# Reshaping a nanobody's interface with 6-carboxytetrahydropterin synthase

The target was 6-carboxytetrahydropterin synthase, a bacterial enzyme. The site was a largely helical surface with a neighboring strand, and the binder was a nanobody of 121 residues. All structures and outcomes here were computer predictions, never checked by experiment.

Target sequence: MNSTRSIFITFQREGIHCWPDAIQHQGVEFLAHPHRHMFHFKVELEVKHNDREVEFILLKRELSGLYDEGVLKLDKKSCEMLAEELVGYVVNHYPCRRLAVEVSEDGENGARILCNT

Starting nanobody: EVQLVESGGGTVQPGGSLRLSCEVSGTIDRIFARGWDRQAPGKQRELVATIYSIFSPDYADSVKGRFAISRDKDKNTVYLEMNNLKPEDTAVYYCDVLYIDSEDGTIRRSWGQGTQVTVSS

Predicted starting complex, target first:
Amino acid sequence: MNSTRSIFITFQREGIHCWPDAIQHQGVEFLAHPHRHMFHFKVELEVKHNDREVEFILLKRELSGLYDEGVLKLDKKSCEMLAEELVGYVVNHYPCRRLAVEVSEDGENGARILCNT
Amino acid sequence: EVQLVESGGGTVQPGGSLRLSCEVSGTIDRIFARGWDRQAPGKQRELVATIYSIFSPDYADSVKGRFAISRDKDKNTVYLEMNNLKPEDTAVYYCDVLYIDSEDGTIRRSWGQGTQVTVSS
Repeated sequence: MNSTRSIFITFQREGIHCWPDAIQHQGVEFLAHPHRHMFHFKVELEVKHNDREVEFILLKRELSGLYDEGVLKLDKKSCEMLAEELVGYVVNHYPCRRLAVEVSEDGENGARILCNT
Repeated sequence: EVQLVESGGGTVQPGGSLRLSCEVSGTIDRIFARGWDRQAPGKQRELVATIYSIFSPDYADSVKGRFAISRDKDKNTVYLEMNNLKPEDTAVYYCDVLYIDSEDGTIRRSWGQGTQVTVSS
């Protein structure tokens, strides 16, 4: 088995979202209304050598800078959808690499996408 | 199966304008990004422009301020407006999509057949 090297970055953005269909799900109907979380983003990206091929402070600035300032207005978006949007950007800009993207609500529950670009 | 059909290429004078169109169809679950690449004779294919669902579009430095990418959600069509064209913009232009294939759930990128753009005096 060959080993790989990855760097990782995290950033957090406050956001407001809802799940309108939650009214049909007993016990979580309150999710249908707009509600606020601190969304935690984590991106792990394979690098091709061990001396800052991709510098993680610059990567963090690039990825966090994709989002408008202030509280994110996420409408009906799930953590899965948020992760997918970020995957699309990273795959396009950093091809041919292992990638993991994780988005969680308040660091507790979330979604994770693992892919090779 | 995903199909991309480009149109709108042709020959123009320097300083002219063209609008490329791309119609996207097939077994697509989600599209992450839509874009245009180009390849001039003897050169490597290069990314020209990319449009995302929520992020600002990306452009190659050589086309910033001259080209604009857009899409029509109702027709699943992607456009590239090319203004102030220069001889160095001569290339075959390819539409591309980055997507999840609905048949197997994998992330794929597909390109169309290409449309020729020629800028000559």

Residues were numbered sequentially along each chain, with no antibody numbering scheme. The target's helix from Glu84 to His93 ran through the site, flanked by Leu66, Tyr67 and Cys115. Each round altered the running best, initially the starting nanobody.

## CDR2 against the helical face

Round 1 changed the binder's Asp58 to Glu in CDR2, where the aspartate had hydrogen-bonded to the target's His93. The prediction was essentially no change in binding. Glu58 kept that bond and added one to the target's Tyr89, while the binder's Thr50 lost its bond to the target's Asn92. Gains and losses may have balanced, and Asp58 stayed.

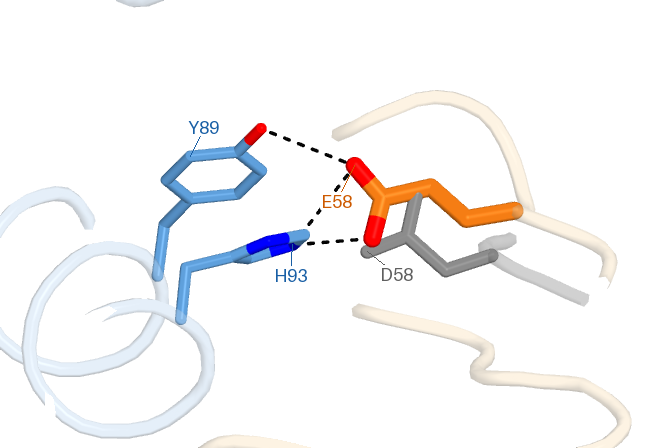
Asp58 to Glu near the target's Tyr89 and His93, with the old side chain gray, the new one orange and target residues blue. These views use one predicted model apiece and draw its polar contacts as dashes; some don't hold up in repeat predictions, and the text doesn't count them.

Round 2 changed the binder's Phe55 to Arg. The ring had rested against the target's Leu66, Tyr67, Glu85, Leu86 and Tyr89. The substitution greatly destabilized the modelled complex and was dropped. No reliable binding pose emerged, plausibly because a charged side chain suited this mostly hydrophobic patch poorly.

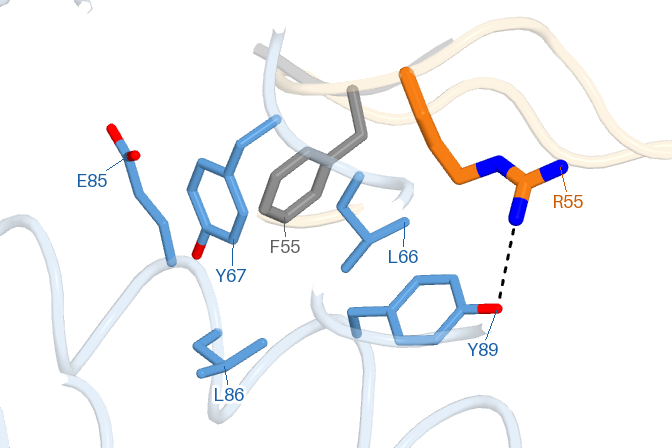
Phe55 to Arg, with the target's Leu66, Tyr67, Glu85, Leu86 and Tyr89.

Round 3 combined Phe32 to Thr in the binder's CDR1 with Ser53 to Arg and Asp58 to Leu in CDR2. On the target, Phe32 had contacted Glu84 and Gly88, Ser53 had grazed Glu85, and Asp58 had bonded to His93. The predicted interaction suffered, and the set was discarded. Thr32 reached only Glu84, Arg53 still just brushed Glu85, and Leu58 touched His93 without a hydrogen bond. Either lost interaction could have mattered, but the effects were inseparable.

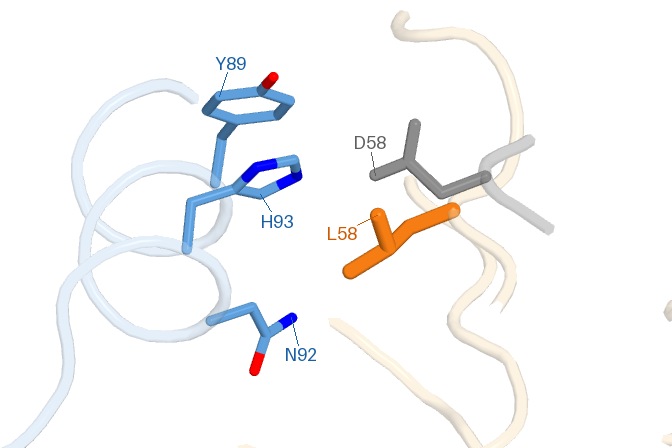
Asp58 to Leu, with the target's Tyr89, Asn92 and His93.

## CDR1 and CDR3 beside the helix

Round 4 changed the binder's Phe32 to Leu, replacing the ring that lay against the target's Glu84 and Gly88. Relative to the running best, this strengthened the predicted association, and Leu32 was carried forward. Leucine contacted Glu84, which also gained the binder's Ile100 as a packing partner in place of Arg30. The contacts did not clearly explain the gain, though a smaller hydrophobic side chain may have fitted the helix more comfortably.

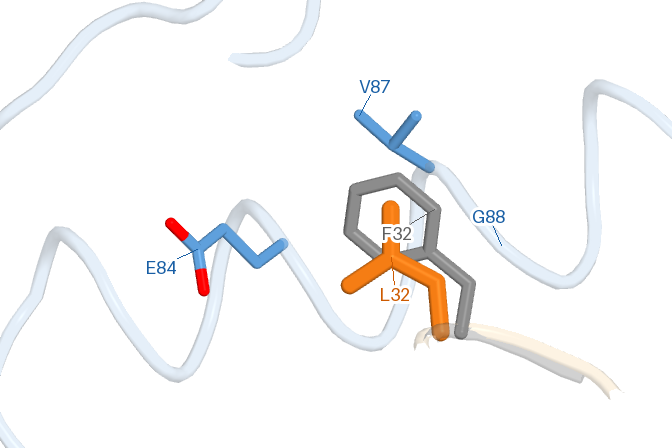
Phe32 to Leu, with the target's Glu84, Val87 and Gly88.

Round 5 changed the binder's Ile107 to Val in CDR3. Isoleucine had only skimmed the target's Val87, Ile113 and Cys115 in the running best. Predicted affinity stayed about the same, so Ile107 remained. Valine settled against Cys115, suggesting that this edge of the site accepted either aliphatic side chain.

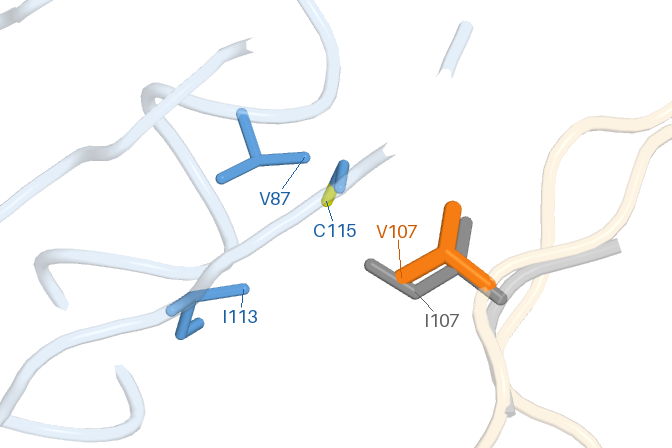
Ile107 to Val, with the target's Val87, Ile113 and Cys115.

## The aromatic residues of CDR2

Round 6 changed the binder's Tyr52 to Arg. Tyrosine had covered the target's Gly88 and Tyr89 and hydrogen-bonded to His93. Computed binding was far lower, and Tyr52 was retained. The variant had no dependable pose. Glycine leaves an opening on a helix surface that a flat ring can cover, and flexible, charged arginine was probably a poor substitute.

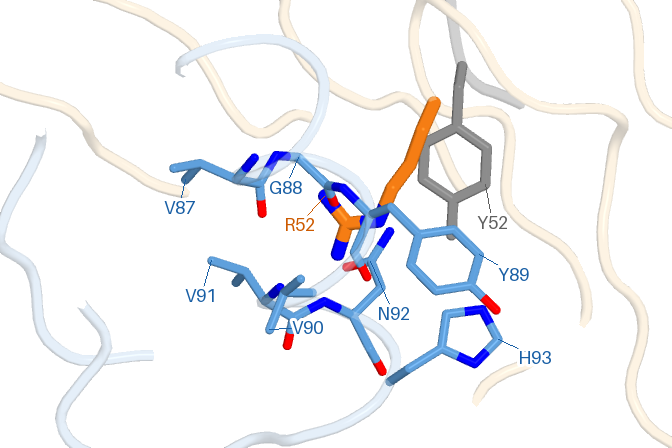
Tyr52 to Arg, overlaid on the earlier design's pose, with the target's Val87 through His93.

Round 7 made three binder substitutions: Tyr52 to Val, Phe55 to Ile and Asp58 to His. Tyr52 had engaged the target's Gly88, Tyr89 and His93, Phe55 the patch around Leu66, and Asp58 His93. The result was a much worse predicted binder, which was set aside. It could not be placed on the target with confidence. Removing both rings was a plausible cause, though no single substitution could be blamed.

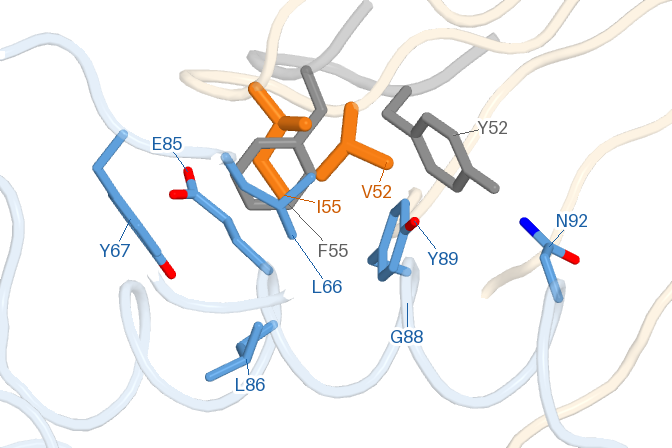
Phe55 to Ile and Tyr52 to Val, with target residues including Leu66, Tyr67, Gly88 and Tyr89.

Round 8 changed the binder's Phe55 to His, at the ring spanning the target's Leu66, Tyr67, Glu85, Leu86 and Tyr89. This destabilized the predicted complex, so Phe55 stayed. Histidine held only Leu66, and the binder's Tyr52 lost its hydrogen bond to the target's His93. A smaller, more polar ring apparently could not fill the patch.

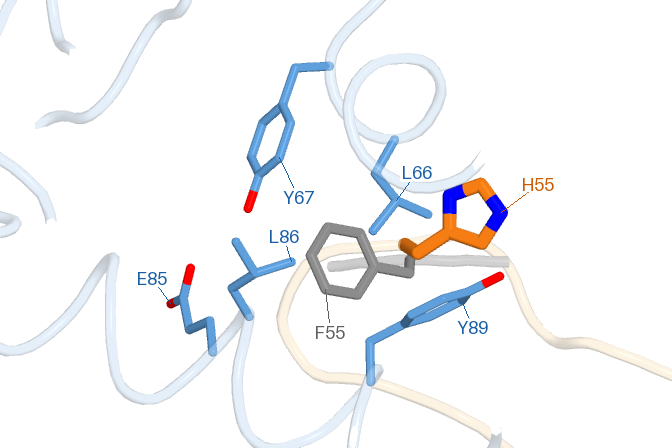
Phe55 to His, with the target's Leu66, Tyr67, Glu85, Leu86 and Tyr89.

## Along the helix from Glu84 to Asn92

Round 9 changed the binder's Ala33 to Ser in CDR1, where alanine had made only glancing contact with the target's Gly88 and Asn92. The modelled interaction benefited, and Ser33 joined the running best. Serine hydrogen-bonded to Asn92, likely supplying a polar partner for the amide with little added bulk.

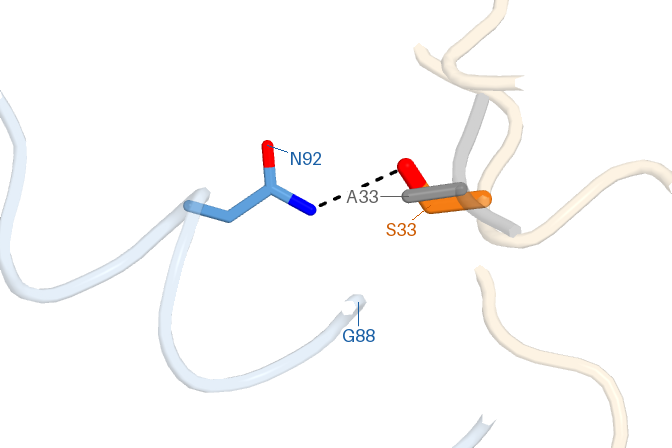
Ala33 to Ser, with the target's Gly88 and Asn92.

Round 10 changed the binder's Leu32 to Ser. In the running best, leucine had lain against the target's Glu84 and Gly88. The substitution sharply weakened the predicted association and was not kept. Serine bonded to the backbone of Glu84 but gave up the packing, and the binder's Phe55 lost the target's Leu86. New contacts elsewhere, including some to the target's Glu85, apparently could not make up for the lost hydrophobic cover.

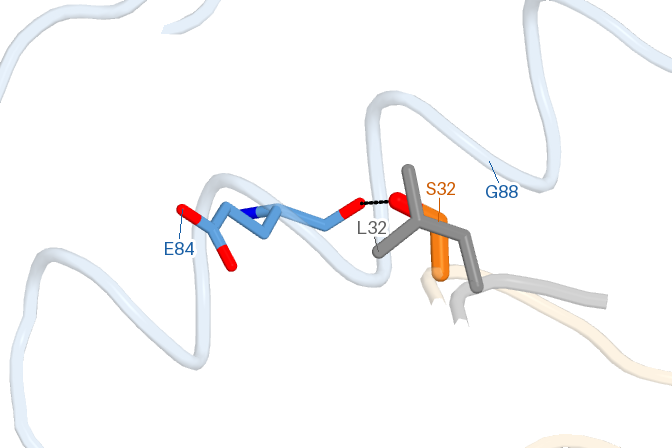
Leu32 to Ser, with the target's Glu84 and Gly88.

Round 11 changed the binder's Phe55 to Val, again at the patch of the target's Leu66, Tyr67, Glu85, Leu86 and Tyr89. Predicted affinity went down, and Phe55 remained. Valine missed Leu86 and Tyr89, although its backbone bonded to Glu85 and the binder's Ile54 gained contacts with the target's Tyr67, Lys77 and Glu85. Together with the arginine and histidine variants, this suggested a need for both size and hydrophobicity.

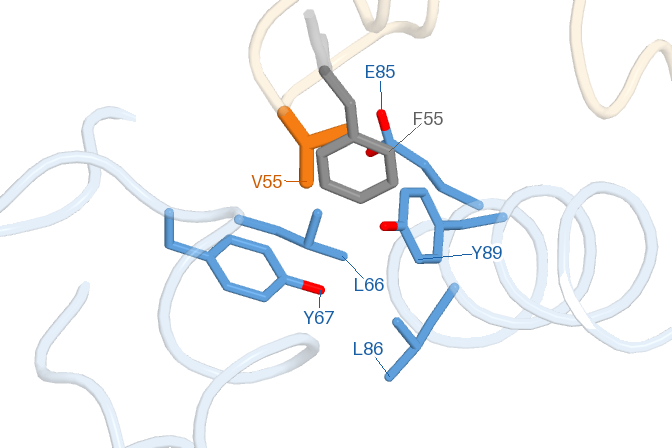
Phe55 to Val, with the target's Leu66, Tyr67, Glu85, Leu86 and Tyr89.

Round 12 changed the binder's Arg30 to Val, Ser53 to Asn and Ile107 to Leu, one in each CDR. On the target, Arg30 had formed a salt bridge with Glu84, Ser53 had brushed Glu85, and Ile107 had contacted Cys115. Computed binding was higher, and all three were carried forward. Val30 only grazed Glu84, Asn53 made no lasting contact, and Leu107 still met Cys115. The binder's Leu32 and Tyr52 gained packing on the target's Val87 and Asn92, respectively, while its Leu98 left Gly88. Better seating on the helix may have outweighed the lost salt bridge, but no substitution could be credited alone.

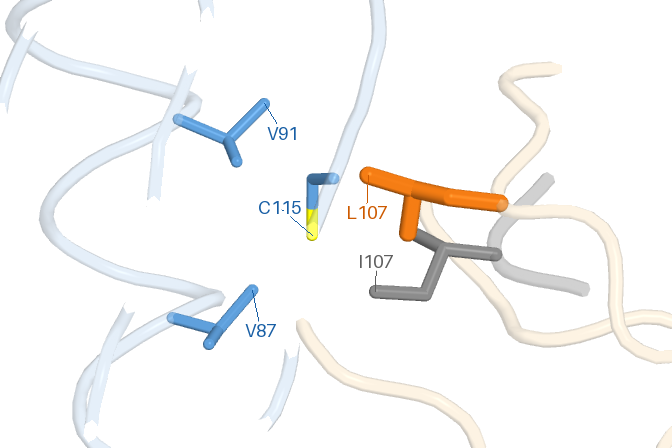
Ile107 to Leu, with the target's Val87, Val91 and Cys115.

Round 13 changed the binder's Leu32 to Tyr, where leucine had nestled against the target's Glu84, Val87 and Gly88. This gave a far worse predicted binder, so Leu32 stayed. Tyrosine touched the same residues, but the binder's Leu107 lost the target's Cys115. The bulky ring and its hydroxyl may have crowded this corner, consistent with the earlier preference for leucine over phenylalanine.

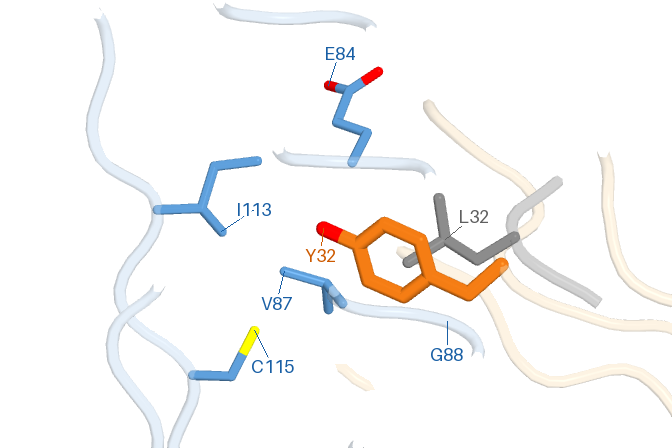
Leu32 to Tyr, with the target's Glu84, Val87, Gly88, Ile113 and Cys115.

## Around Tyr89 and His93

Round 14 revisited Asp58 to Glu, with the binder's aspartate still bonded to the target's His93. The substitution left the predicted complex about as stable as before and was not adopted. Glutamate kept the bond, suggesting again that either carboxylate could serve.

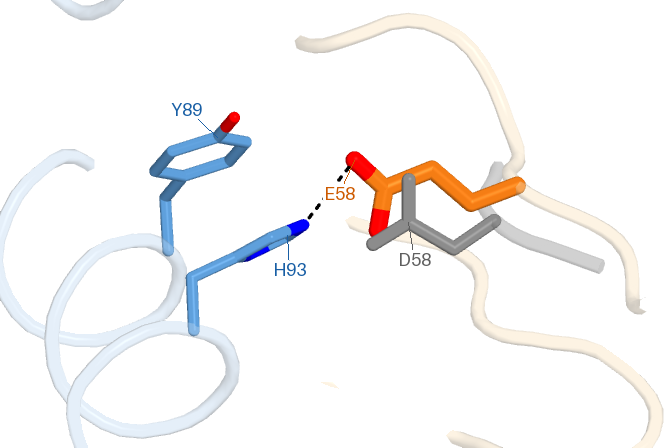
Asp58 to Glu, with the target's Tyr89 and His93.

Round 15 changed the binder's Tyr52 to Phe. Tyrosine had lain across the target's Gly88, Tyr89 and Asn92 and bonded to His93. The computed interaction was essentially unaffected, and Tyr52 stayed. Phenylalanine contacted all of them without the hydrogen bond, implying that the ring mattered more than its hydroxyl.

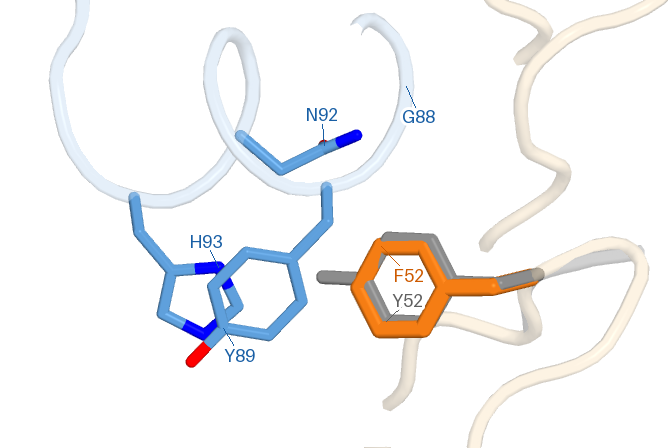
Tyr52 to Phe, with the target's Gly88, Tyr89, Asn92 and His93.

Round 16 combined the binder's Leu32 to Ile, Tyr52 to Asp and Ile54 to Leu. On the target, Leu32 had touched Glu84, Val87 and Gly88, Tyr52 had engaged Gly88, Tyr89, Asn92 and His93, and Ile54 had met Glu85. The set greatly weakened the predicted association and was discarded. No trustworthy pose was found. Putting a charge in place of the ring was a likely cause, given round 6, but the other substitutions could have contributed.

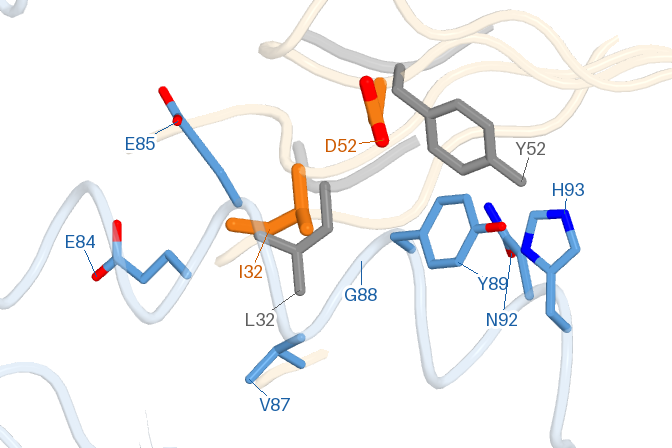
Leu32 to Ile and Tyr52 to Asp, with target residues including Glu84, Gly88, Tyr89 and His93.

## The interface as a whole

The best design overall came from round 12 and carried Arg30 to Val, Phe32 to Leu, Ala33 to Ser, Ser53 to Asn and Ile107 to Leu. It was predicted to bind far better than the starting nanobody, with a confidently modelled interface.

Final nanobody: EVQLVESGGGTVQPGGSLRLSCEVSGTIDVILSRGWDRQAPGKQRELVATIYNIFSPDYADSVKGRFAISRDKDKNTVYLEMNNLKPEDTAVYYCDVLYIDSEDGTLRRSWGQGTQVTVSS

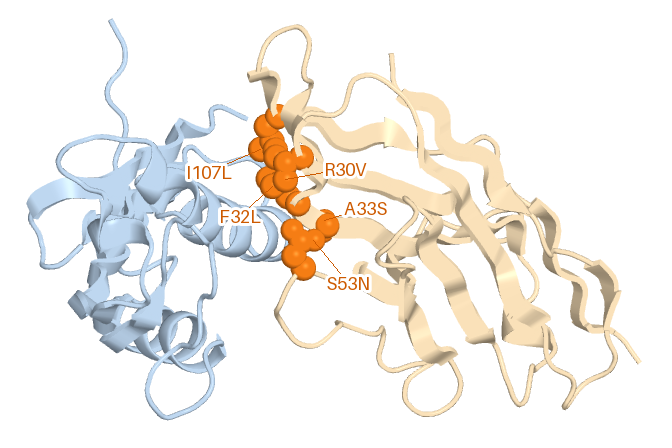
The whole final complex, with the target pale blue, the binder pale orange and side chains differing from the start as orange spheres.

The predictions favored two aromatic anchors in the binder's CDR2: Phe55 on the target's patch around Leu66, Tyr67, Leu86 and Tyr89, and Tyr or Phe at position 52 over Gly88 and Tyr89. In CDR1, they favored medium-sized, hydrophobic Leu32 against the target's Glu84, Val87 and Gly88, and small, polar Ser33 bonded to Asn92.

Elsewhere the binder had more latitude. Asp or Glu at position 58 paired with the target's His93, aliphatic side chains at 107 met Cys115, and the salt bridge from position 30 proved dispensable in combination with other changes. The binder's Ile54, Leu98 and Arg109 contacted the target's Glu85, Val91 and Asn92, respectively, but were never varied alone. The predictions argued against charge at either aromatic anchor, a smaller side chain at 55, and a small polar residue or bulky ring at 32.